Interviewer: How does a binder cover an exposed hydrophobic patch while accommodating the charges around it? That is the problem posed by this anti-sigma factor antagonist from Catenuloplanes.

The target sequence is: MEIASELSPEPVPGGPLVVVTIEGDIDYTNSDEMAGEIWNVLARHAPAAIRVDLAEATFIDSTGLGALIAAYRAAADAGCVFTVAAPSPAFRRVLSITGLSDLFGVEDPREPAAPQRTVER

The starting two-helix minibinder is: SSKKKDDDDEEEEEEEEDRRVFRDITEAFAEIIRKAKEAGDSDGEKRAENKIRRFASNEKEFREVMRELRRERKRRRRRRR

Co-folded model of the target and the binder:
Amino acid sequence: MEIASELSPEPVPGGPLVVVTIEGDIDYTNSDEMAGEIWNVLARHAPAAIRVDLAEATFIDSTGLGALIAAYRAAADAGCVFTVAAPSPAFRRVLSITGLSDLFGVEDPREPAAPQRTVER
Amino acid sequence: SSKKKDDDDEEEEEEEEDRRVFRDITEAFAEIIRKAKEAGDSDGEKRAENKIRRFASNEKEFREVMRELRRERKRRRRRRR
């Protein structure tokens, strides 16, 4: 697994965005390293948002999912928006069956994304 | 052979991790519900309750998808051999 964090040149509403790029396989041998990098980003940059880019991630097991949930909770405690980008079709299915899709900002065809903070219907 | 036995041990450990992560996700949703209640966010509370219910009913599918992911990983690793 290779993991890299970069401050995005385009901030989001609320402030800086950090993009965490993950390459390769995530499993029990390295999921702690991934969670640790996200903790390090929160401590060093205090970003308004973190985006975990999975375009180059080839495998994520349940320990990787657990690490992402732990990262989400840490970010939420810090007032940081946490999202996941470009999950594989298989991982997108995992997010769908766990109900985590909209928590991570991933579209779920089985359960469409909620419109806004207020629901009028 | 010891290689086959090592593979069975790894699969058994991976299945145990799936069950542990399933419990951890349930706990995470419970925490989200508690925070939504504290913030007075009734829409957020209802969404999280629906997610817990959906998640809890999908354990079998969750474990099956995790097995499928591990099979695909094993196919890639065999190709490198």
């Amino acid at each position: 697994m290779e993991i890299a964090s970069e401050l995005s040149p385009e901030p989001v509403p609320g402030g800086p965005l950090v993009v965490v790029t993950i390459e390769g396989d995530i499993d029990y041998t390295n999921s702690d390293e991934m969670a640790g990098e996200i903790w390090n980003v929160l401590a060093r940059h205090a970003p308004a948002a973190i985006r975990v880019d999975l375009a180059e991630a080839t495998f994520i097991d349940s320990t990787g999912l657990g690490a992402l949930i732990a990262a989400y909770r840490a970010a939420a405690d810090a007032g940081c928006v946490f999202t996941v980008a470009a999950p594989s079709p298989a991982f997108r299915r995992v997010l769908s069956i766990t109900g985590l899709s909209d928590l991570f900002g991933v579209e779920d065809p089985r359960e469409p994304a909620a419109p806004q903070r207020t629901v009028e219907r | 052979s010891s290689k086959k036995k090592d593979d069975d041990d790894e699969e058994e450990e991976e299945e145990e991790e799936d069950r542990r992560v399933f419990r951890d996700i349930t706990e995470a949703f419970a925490e989200i519900i508690r925070k939504a209640k504290e913030a007075g966010d009734s829409d957020g509370e209802k969404r999280a309750e629906n997610k817990i219910r959906r998640f809890a009913s999908n354990e079998k599918e969750f474990r099956e998808v995790m097995r499928e992911l591990r099979r695909e990983r094993k196919r890639r690793r065999r190709r490198r051999r």

Designer: Its helices lie across target Leu65, Ile69, Ile97 and Leu100, with aspartates and arginines nearby. All structures and outcomes here are model predictions, and experiments might disagree.

Interviewer: Take D18E+F29A+L69F. Binder Asp18 hydrogen-bonds to target Ser62, Phe29 rests on target Leu100, and Leu69 grazes target Phe59.

Designer: This is predicted to be strongly deleterious. No reliable pose emerges, so contacts cannot assign blame, though removing the ring at 29 plausibly costs packing.

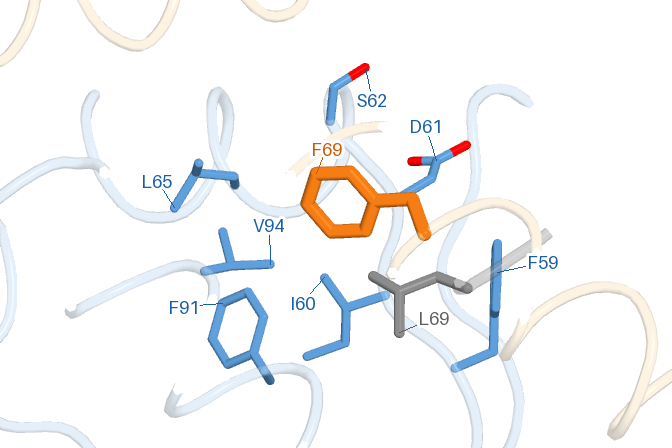
L69F laid onto the earlier pose near target Phe59, Ile60 and Val94, with the old side chain gray, the new orange and target residues blue. These views use one predicted model apiece and draw its polar contacts as dashes; the text goes by what most predictions agree on, which may be fewer bonds.

Interviewer: What about E13R+N58R+L69I? Binder Glu13 has no steady partner, Asn58 hydrogen-bonds to target Ile97's backbone, and Leu69 makes only glancing contacts.

Designer: The combination is predicted to be beneficial and becomes the baseline. Arg13 meets target Tyr28, Arg58 lies against target Ile97, and Ile69 fits against target Phe59 and Ala90. Broader packing may explain the gain, but no substitution earns individual credit.

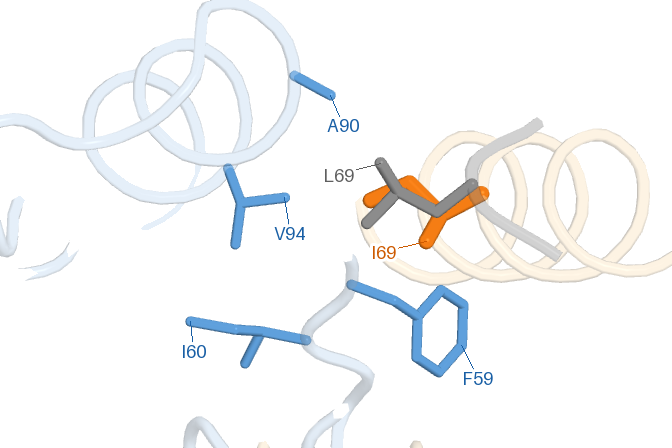
L69I with target Phe59, Ile60, Ala90 and Val94.

Interviewer: And F29Y? Binder Phe29 now sits against target Gly99.

Designer: It is predicted to be beneficial, and is carried forward. Tyr29 hydrogen-bonds to the backbone of target Thr98 and Gly99 and contacts target Leu103. The hydroxyl probably anchors the ring by satisfying exposed backbone groups.

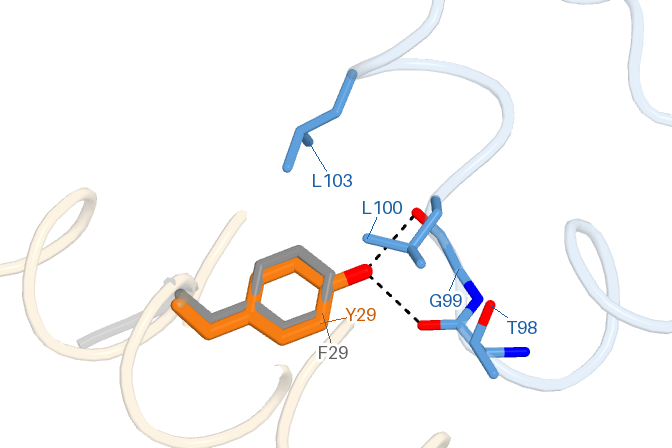
F29Y with target Thr98, Gly99, Leu100 and Leu103.

Interviewer: Consider E17F+V21N. Binder Glu17 touches target Thr63 near the like-charged Asp61, while Val21 contacts target Ser62 and Leu65.

Designer: The pair is predicted to be severely deleterious. Phe17 still touches Thr63, and Asn21 hydrogen-bonds to the target backbone at Ser62 and Gly66 but leaves Leu65. An amide may suit this partly hydrophobic spot poorly, although neither substitution is isolated.

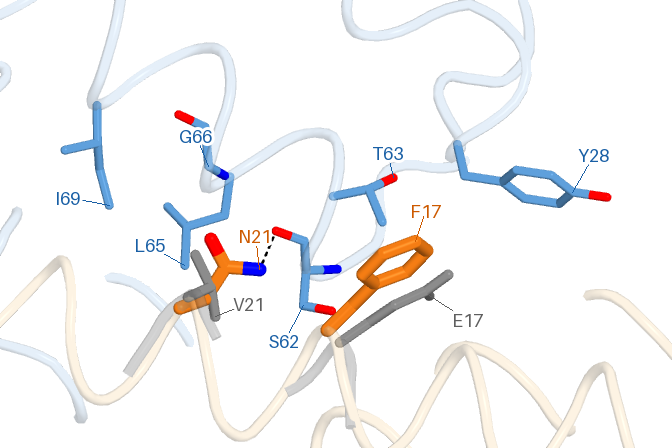
V21N and E17F with target Tyr28, Ser62, Thr63 and Leu65.

Interviewer: What does R75E do? Binder Arg75 has no lasting target contact.

Designer: The charge reversal is predicted to be neutral, so the baseline stays. Glu75 finds no partner either, presumably because it lies outside the interface.

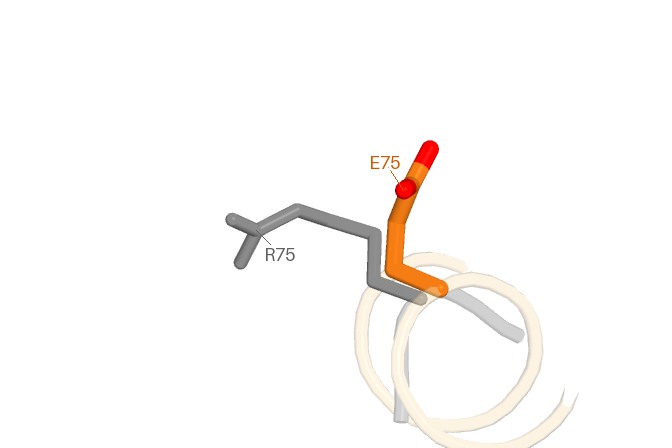
R75E, with no target residue close enough to draw.

Interviewer: How about D18N, at the binder's hydrogen bond to target Ser62?

Designer: That is predicted to be deleterious. Asn18 keeps the bond, so the contacts offer no explanation. A charged carboxylate may simply accept serine's hydrogen bond better than an amide.

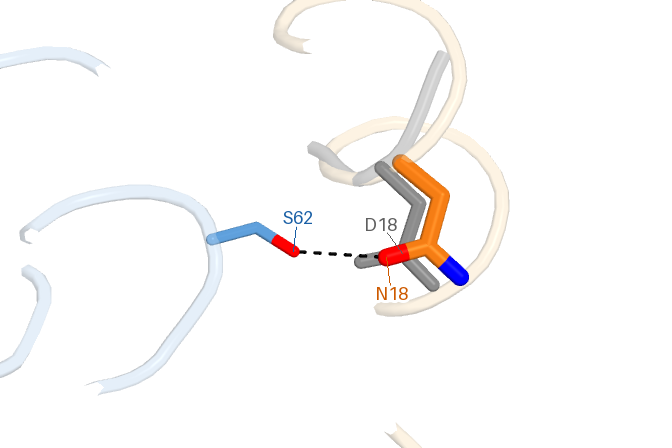
D18N with target Ser62.

Interviewer: And E68Q, where binder Glu68 forms a salt bridge with target Arg93?

Designer: The effect is predicted to be neutral. Gln68 loses the bridge, suggesting that this ion pair adds little, as is common where water competes.

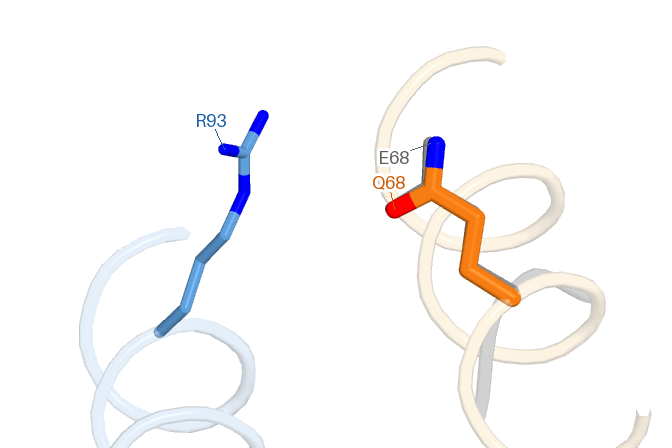
E68Q with target Arg93.

Interviewer: Take E17F+I32M+R70N. Binder Glu17 contacts target Thr63, Ile32 meets target Leu103, and Arg70 lies on target Phe59.

Designer: This design is predicted to be strongly deleterious. Met32 keeps Leu103, but Phe17 only brushes target Ser62 and Asn70 disengages. Binder Phe62 and Ile69 also lose target Val94 and Ala90, respectively, so the second helix may sit less well.

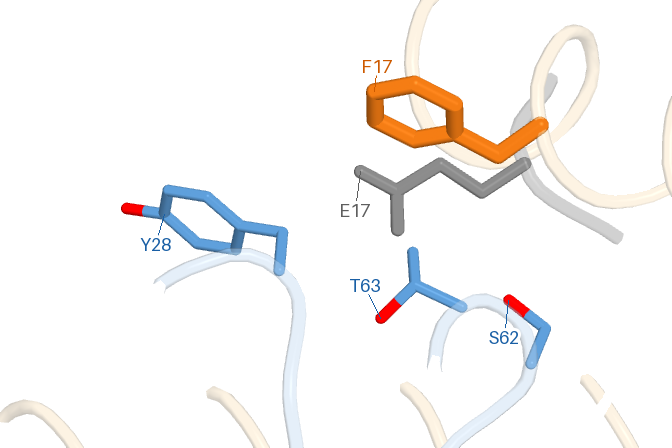
E17F with target Tyr28, Ser62 and Thr63.

Interviewer: What of E61Y? Binder Glu61 leans on target Ile97.

Designer: It is predicted to be neutral. Tyr61 leans on the same residue, and its ring apparently offers no advantage over glutamate's short carbon stretch.

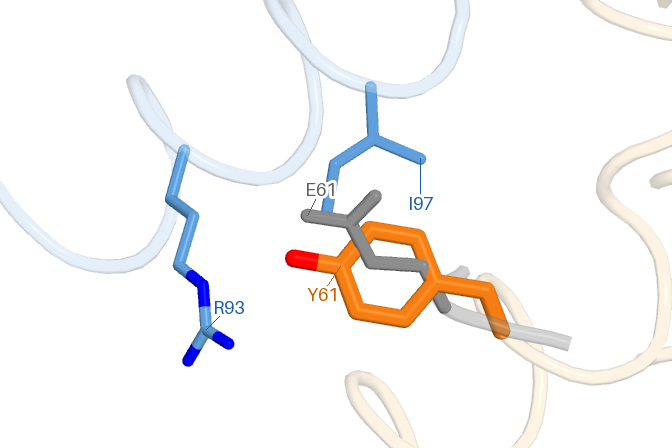
E61Y with target Arg93 and Ile97.

Interviewer: Consider E31D+V65A+R70N. Binder Glu31 is near the like-charged target Asp77, Val65 contacts target Arg93 and Ile97, and Arg70 covers target Phe59.

Designer: Together they are predicted to be deleterious. Asp31 gains a salt bridge to target Arg73, but Ala65 scarcely reaches the target and Asn70 loses Phe59. The combined loss of packing may outweigh the new bridge.

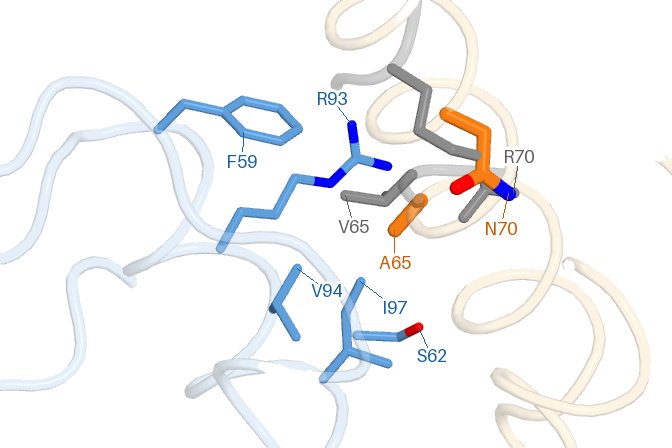
V65A and R70N with target Phe59, Arg93, Val94 and Ile97.

Interviewer: And R70L alone, at that contact with target Phe59?

Designer: Leucine is predicted to be deleterious. It still touches Phe59, so that contact does not explain the result. Binder Arg77 loses its salt bridge to target Asp25, which might contribute.

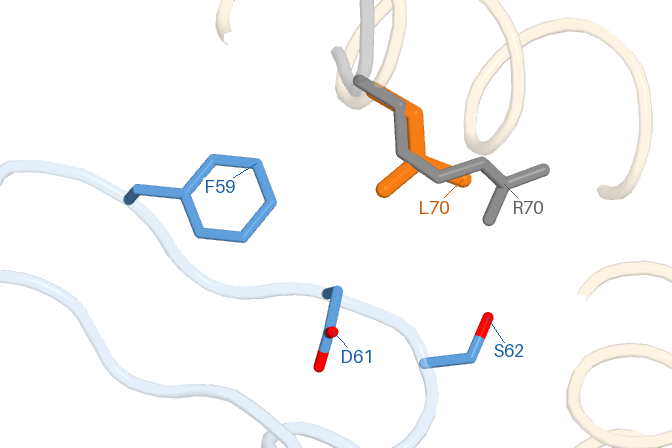
R70L with target Phe59, Asp61 and Ser62.

Interviewer: How does V21L+R73Q fare? Binder Val21 touches target Ser62 and Leu65, while binder Arg73 bridges to target Asp25 and Asp27 and contacts Phe59.

Designer: The pair is predicted to be neutral. Leu21 preserves valine's contacts, and Gln73 keeps Phe59 and hydrogen-bonds to Asp25. Those salt bridges seem replaceable.

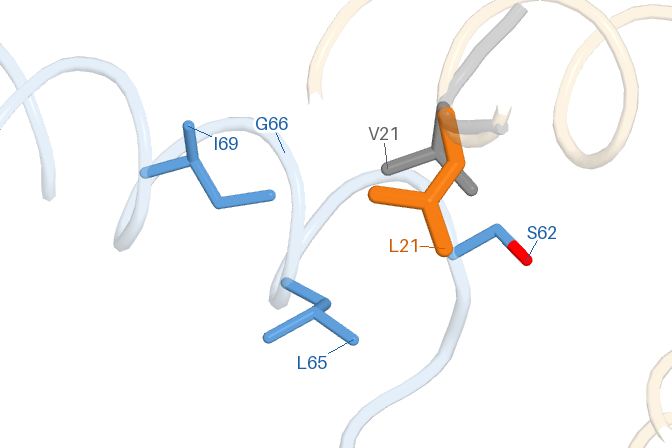
V21L with target Ser62, Leu65, Gly66 and Ile69.

Interviewer: What about V21I+F55M? Binder Val21 has those same partners, and Phe55 rests on target Thr98.

Designer: This design, too, is predicted to be neutral. Ile21 retains target Ser62, binder Ile25 picks up target Leu65, and Met55 covers Thr98. Both positions appear to tolerate other hydrophobic shapes.

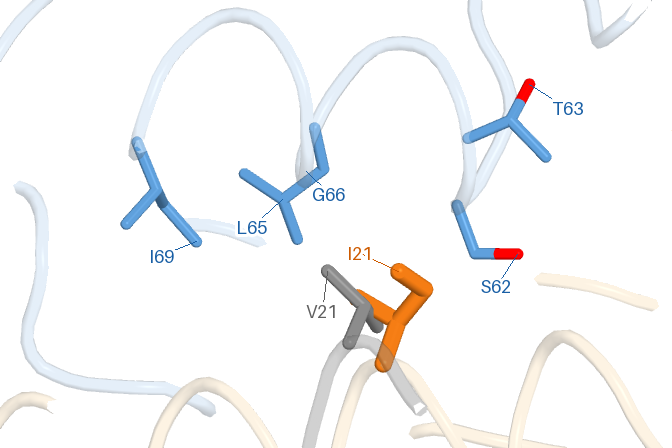
V21I with target Ser62, Thr63, Leu65 and Ile69.

Interviewer: Take A28K+I32T+R76F. Binder Ala28 grazes target Ile69 and Arg73, Ile32 contacts target Leu103, and Arg76 hydrogen-bonds to target Thr58's backbone.

Designer: The set is predicted to be heavily deleterious. Lys28 makes only marginal contacts, while Thr32 and Phe76 have no steady ones. Uncovering Leu103 and bringing a positive charge near target Arg73 are both plausible causes.

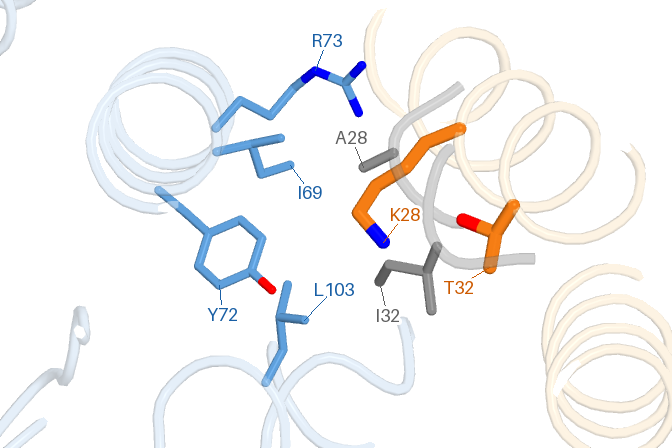
A28K and I32T with target Ile69, Tyr72, Arg73 and Leu103.

Interviewer: And R73N, at the binder arginine that meets target Asp25, Asp27 and Phe59?

Designer: It is predicted to be neutral. Asn73 keeps only Phe59, which further suggests that these salt bridges are dispensable.

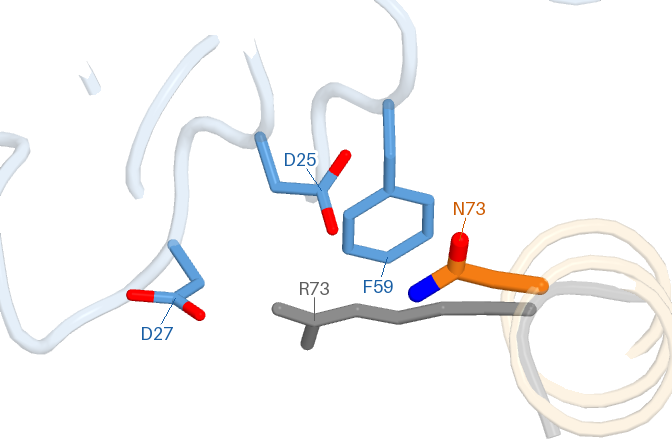
R73N with target Asp25, Asp27 and Phe59.

Interviewer: What happens with K51L? Binder Lys51 forms a salt bridge with target Asp102.

Designer: This substitution is predicted to be deleterious. Leu51 touches target Gly99 but cannot pair with the aspartate, so this charge pairing probably does matter.

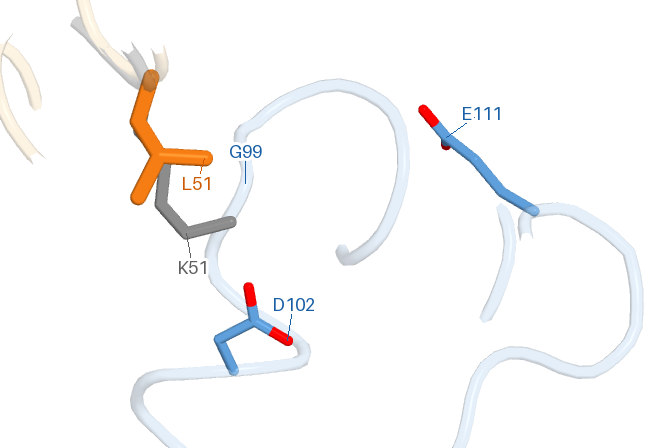
K51L with target Gly99, Asp102 and Glu111.

Interviewer: Consider A28F+R70N. Binder Ala28 hardly reaches target Ile69 and Arg73, and Arg70 lies on target Phe59.

Designer: The pair is predicted to be beneficial and becomes the baseline. Phe28 nestles among target Ile69, Tyr72, Arg73, Leu100 and Leu103, while Asn70 merely skims target Phe59 and Asp61. Filling space that alanine leaves empty is the likely explanation, but neither substitution appears alone.

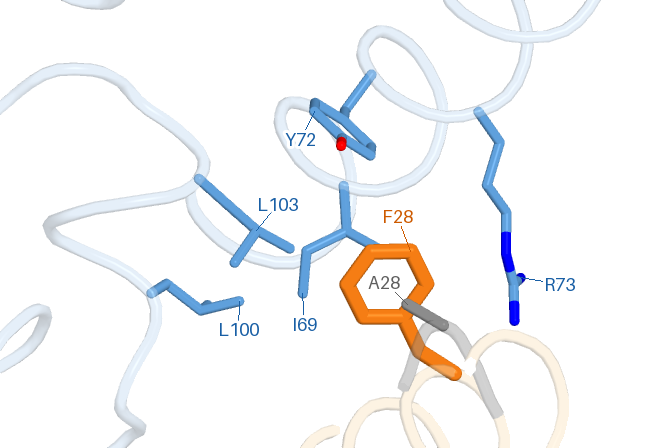
A28F with target Ile69, Tyr72, Arg73, Leu100 and Leu103.

Interviewer: And S2L+E17F+V65A? Binder Ser2 has no steady partner, Glu17 touches target Thr63, and Val65 contacts target Arg93 and Ile97.

Designer: These are predicted to be neutral, leaving the baseline unchanged. Leu2 stays unengaged, Phe17 meets target Tyr28 and Thr63, and Ala65 makes only faint contacts. Gains and losses may cancel. Phe17 and Ala65 are tolerated here, which cautions against blaming them alone for earlier losses.

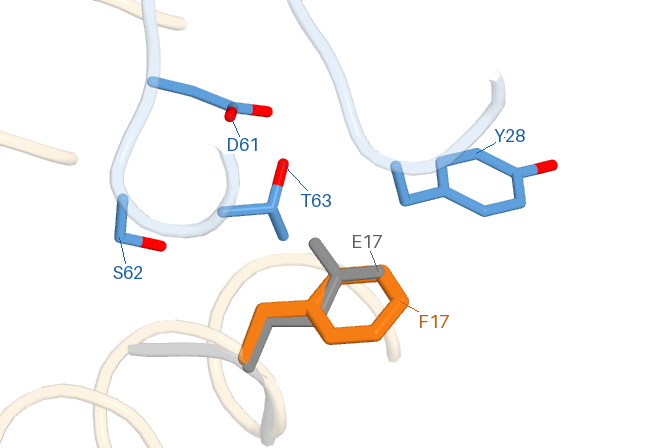
E17F with target Tyr28, Asp61, Ser62 and Thr63.

Interviewer: Which design is best overall?

Designer: The one carrying E13R+A28F+F29Y+N58R+L69I+R70N, which is predicted to be far better than the start and has a confidently modelled interface.

Its sequence is: SSKKKDDDDEEEREEEEDRRVFRDITEFYAEIIRKAKEAGDSDGEKRAENKIRRFASREKEFREVMREINRERKRRRRRRR

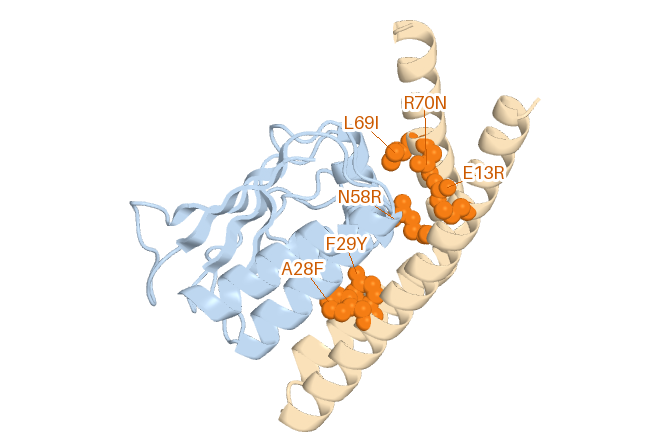
The final complex, with the target pale blue, the binder pale orange and side chains that differ from the start as orange spheres.

Interviewer: So what does this target want from a binder?

Designer: The predictions favor a well-filled hydrophobic center with selected polar anchors. On the first helix, that means phenylalanine at 28 against target Ile69, Tyr72 and Leu100, tyrosine at 29 bonding to the target backbone at Thr98 and Gly99, and hydrophobic side chains at 21, 25 and probably 32. On the second, binder Phe55, Phe62, Met66 and Ile69 supply nonpolar packing from target Thr98 across to Phe59.

They also favor keeping binder Asp18 for target Ser62 and Lys51 for target Asp102, whereas the salt bridges from binder 68 and 73 appear optional. Avoid asparagine at 18 and leucine at 51 or 70. Be wary, too, of polar residues at 21 or 32, lysine at 28 and alanine at 29, although that evidence comes only from combined substitutions.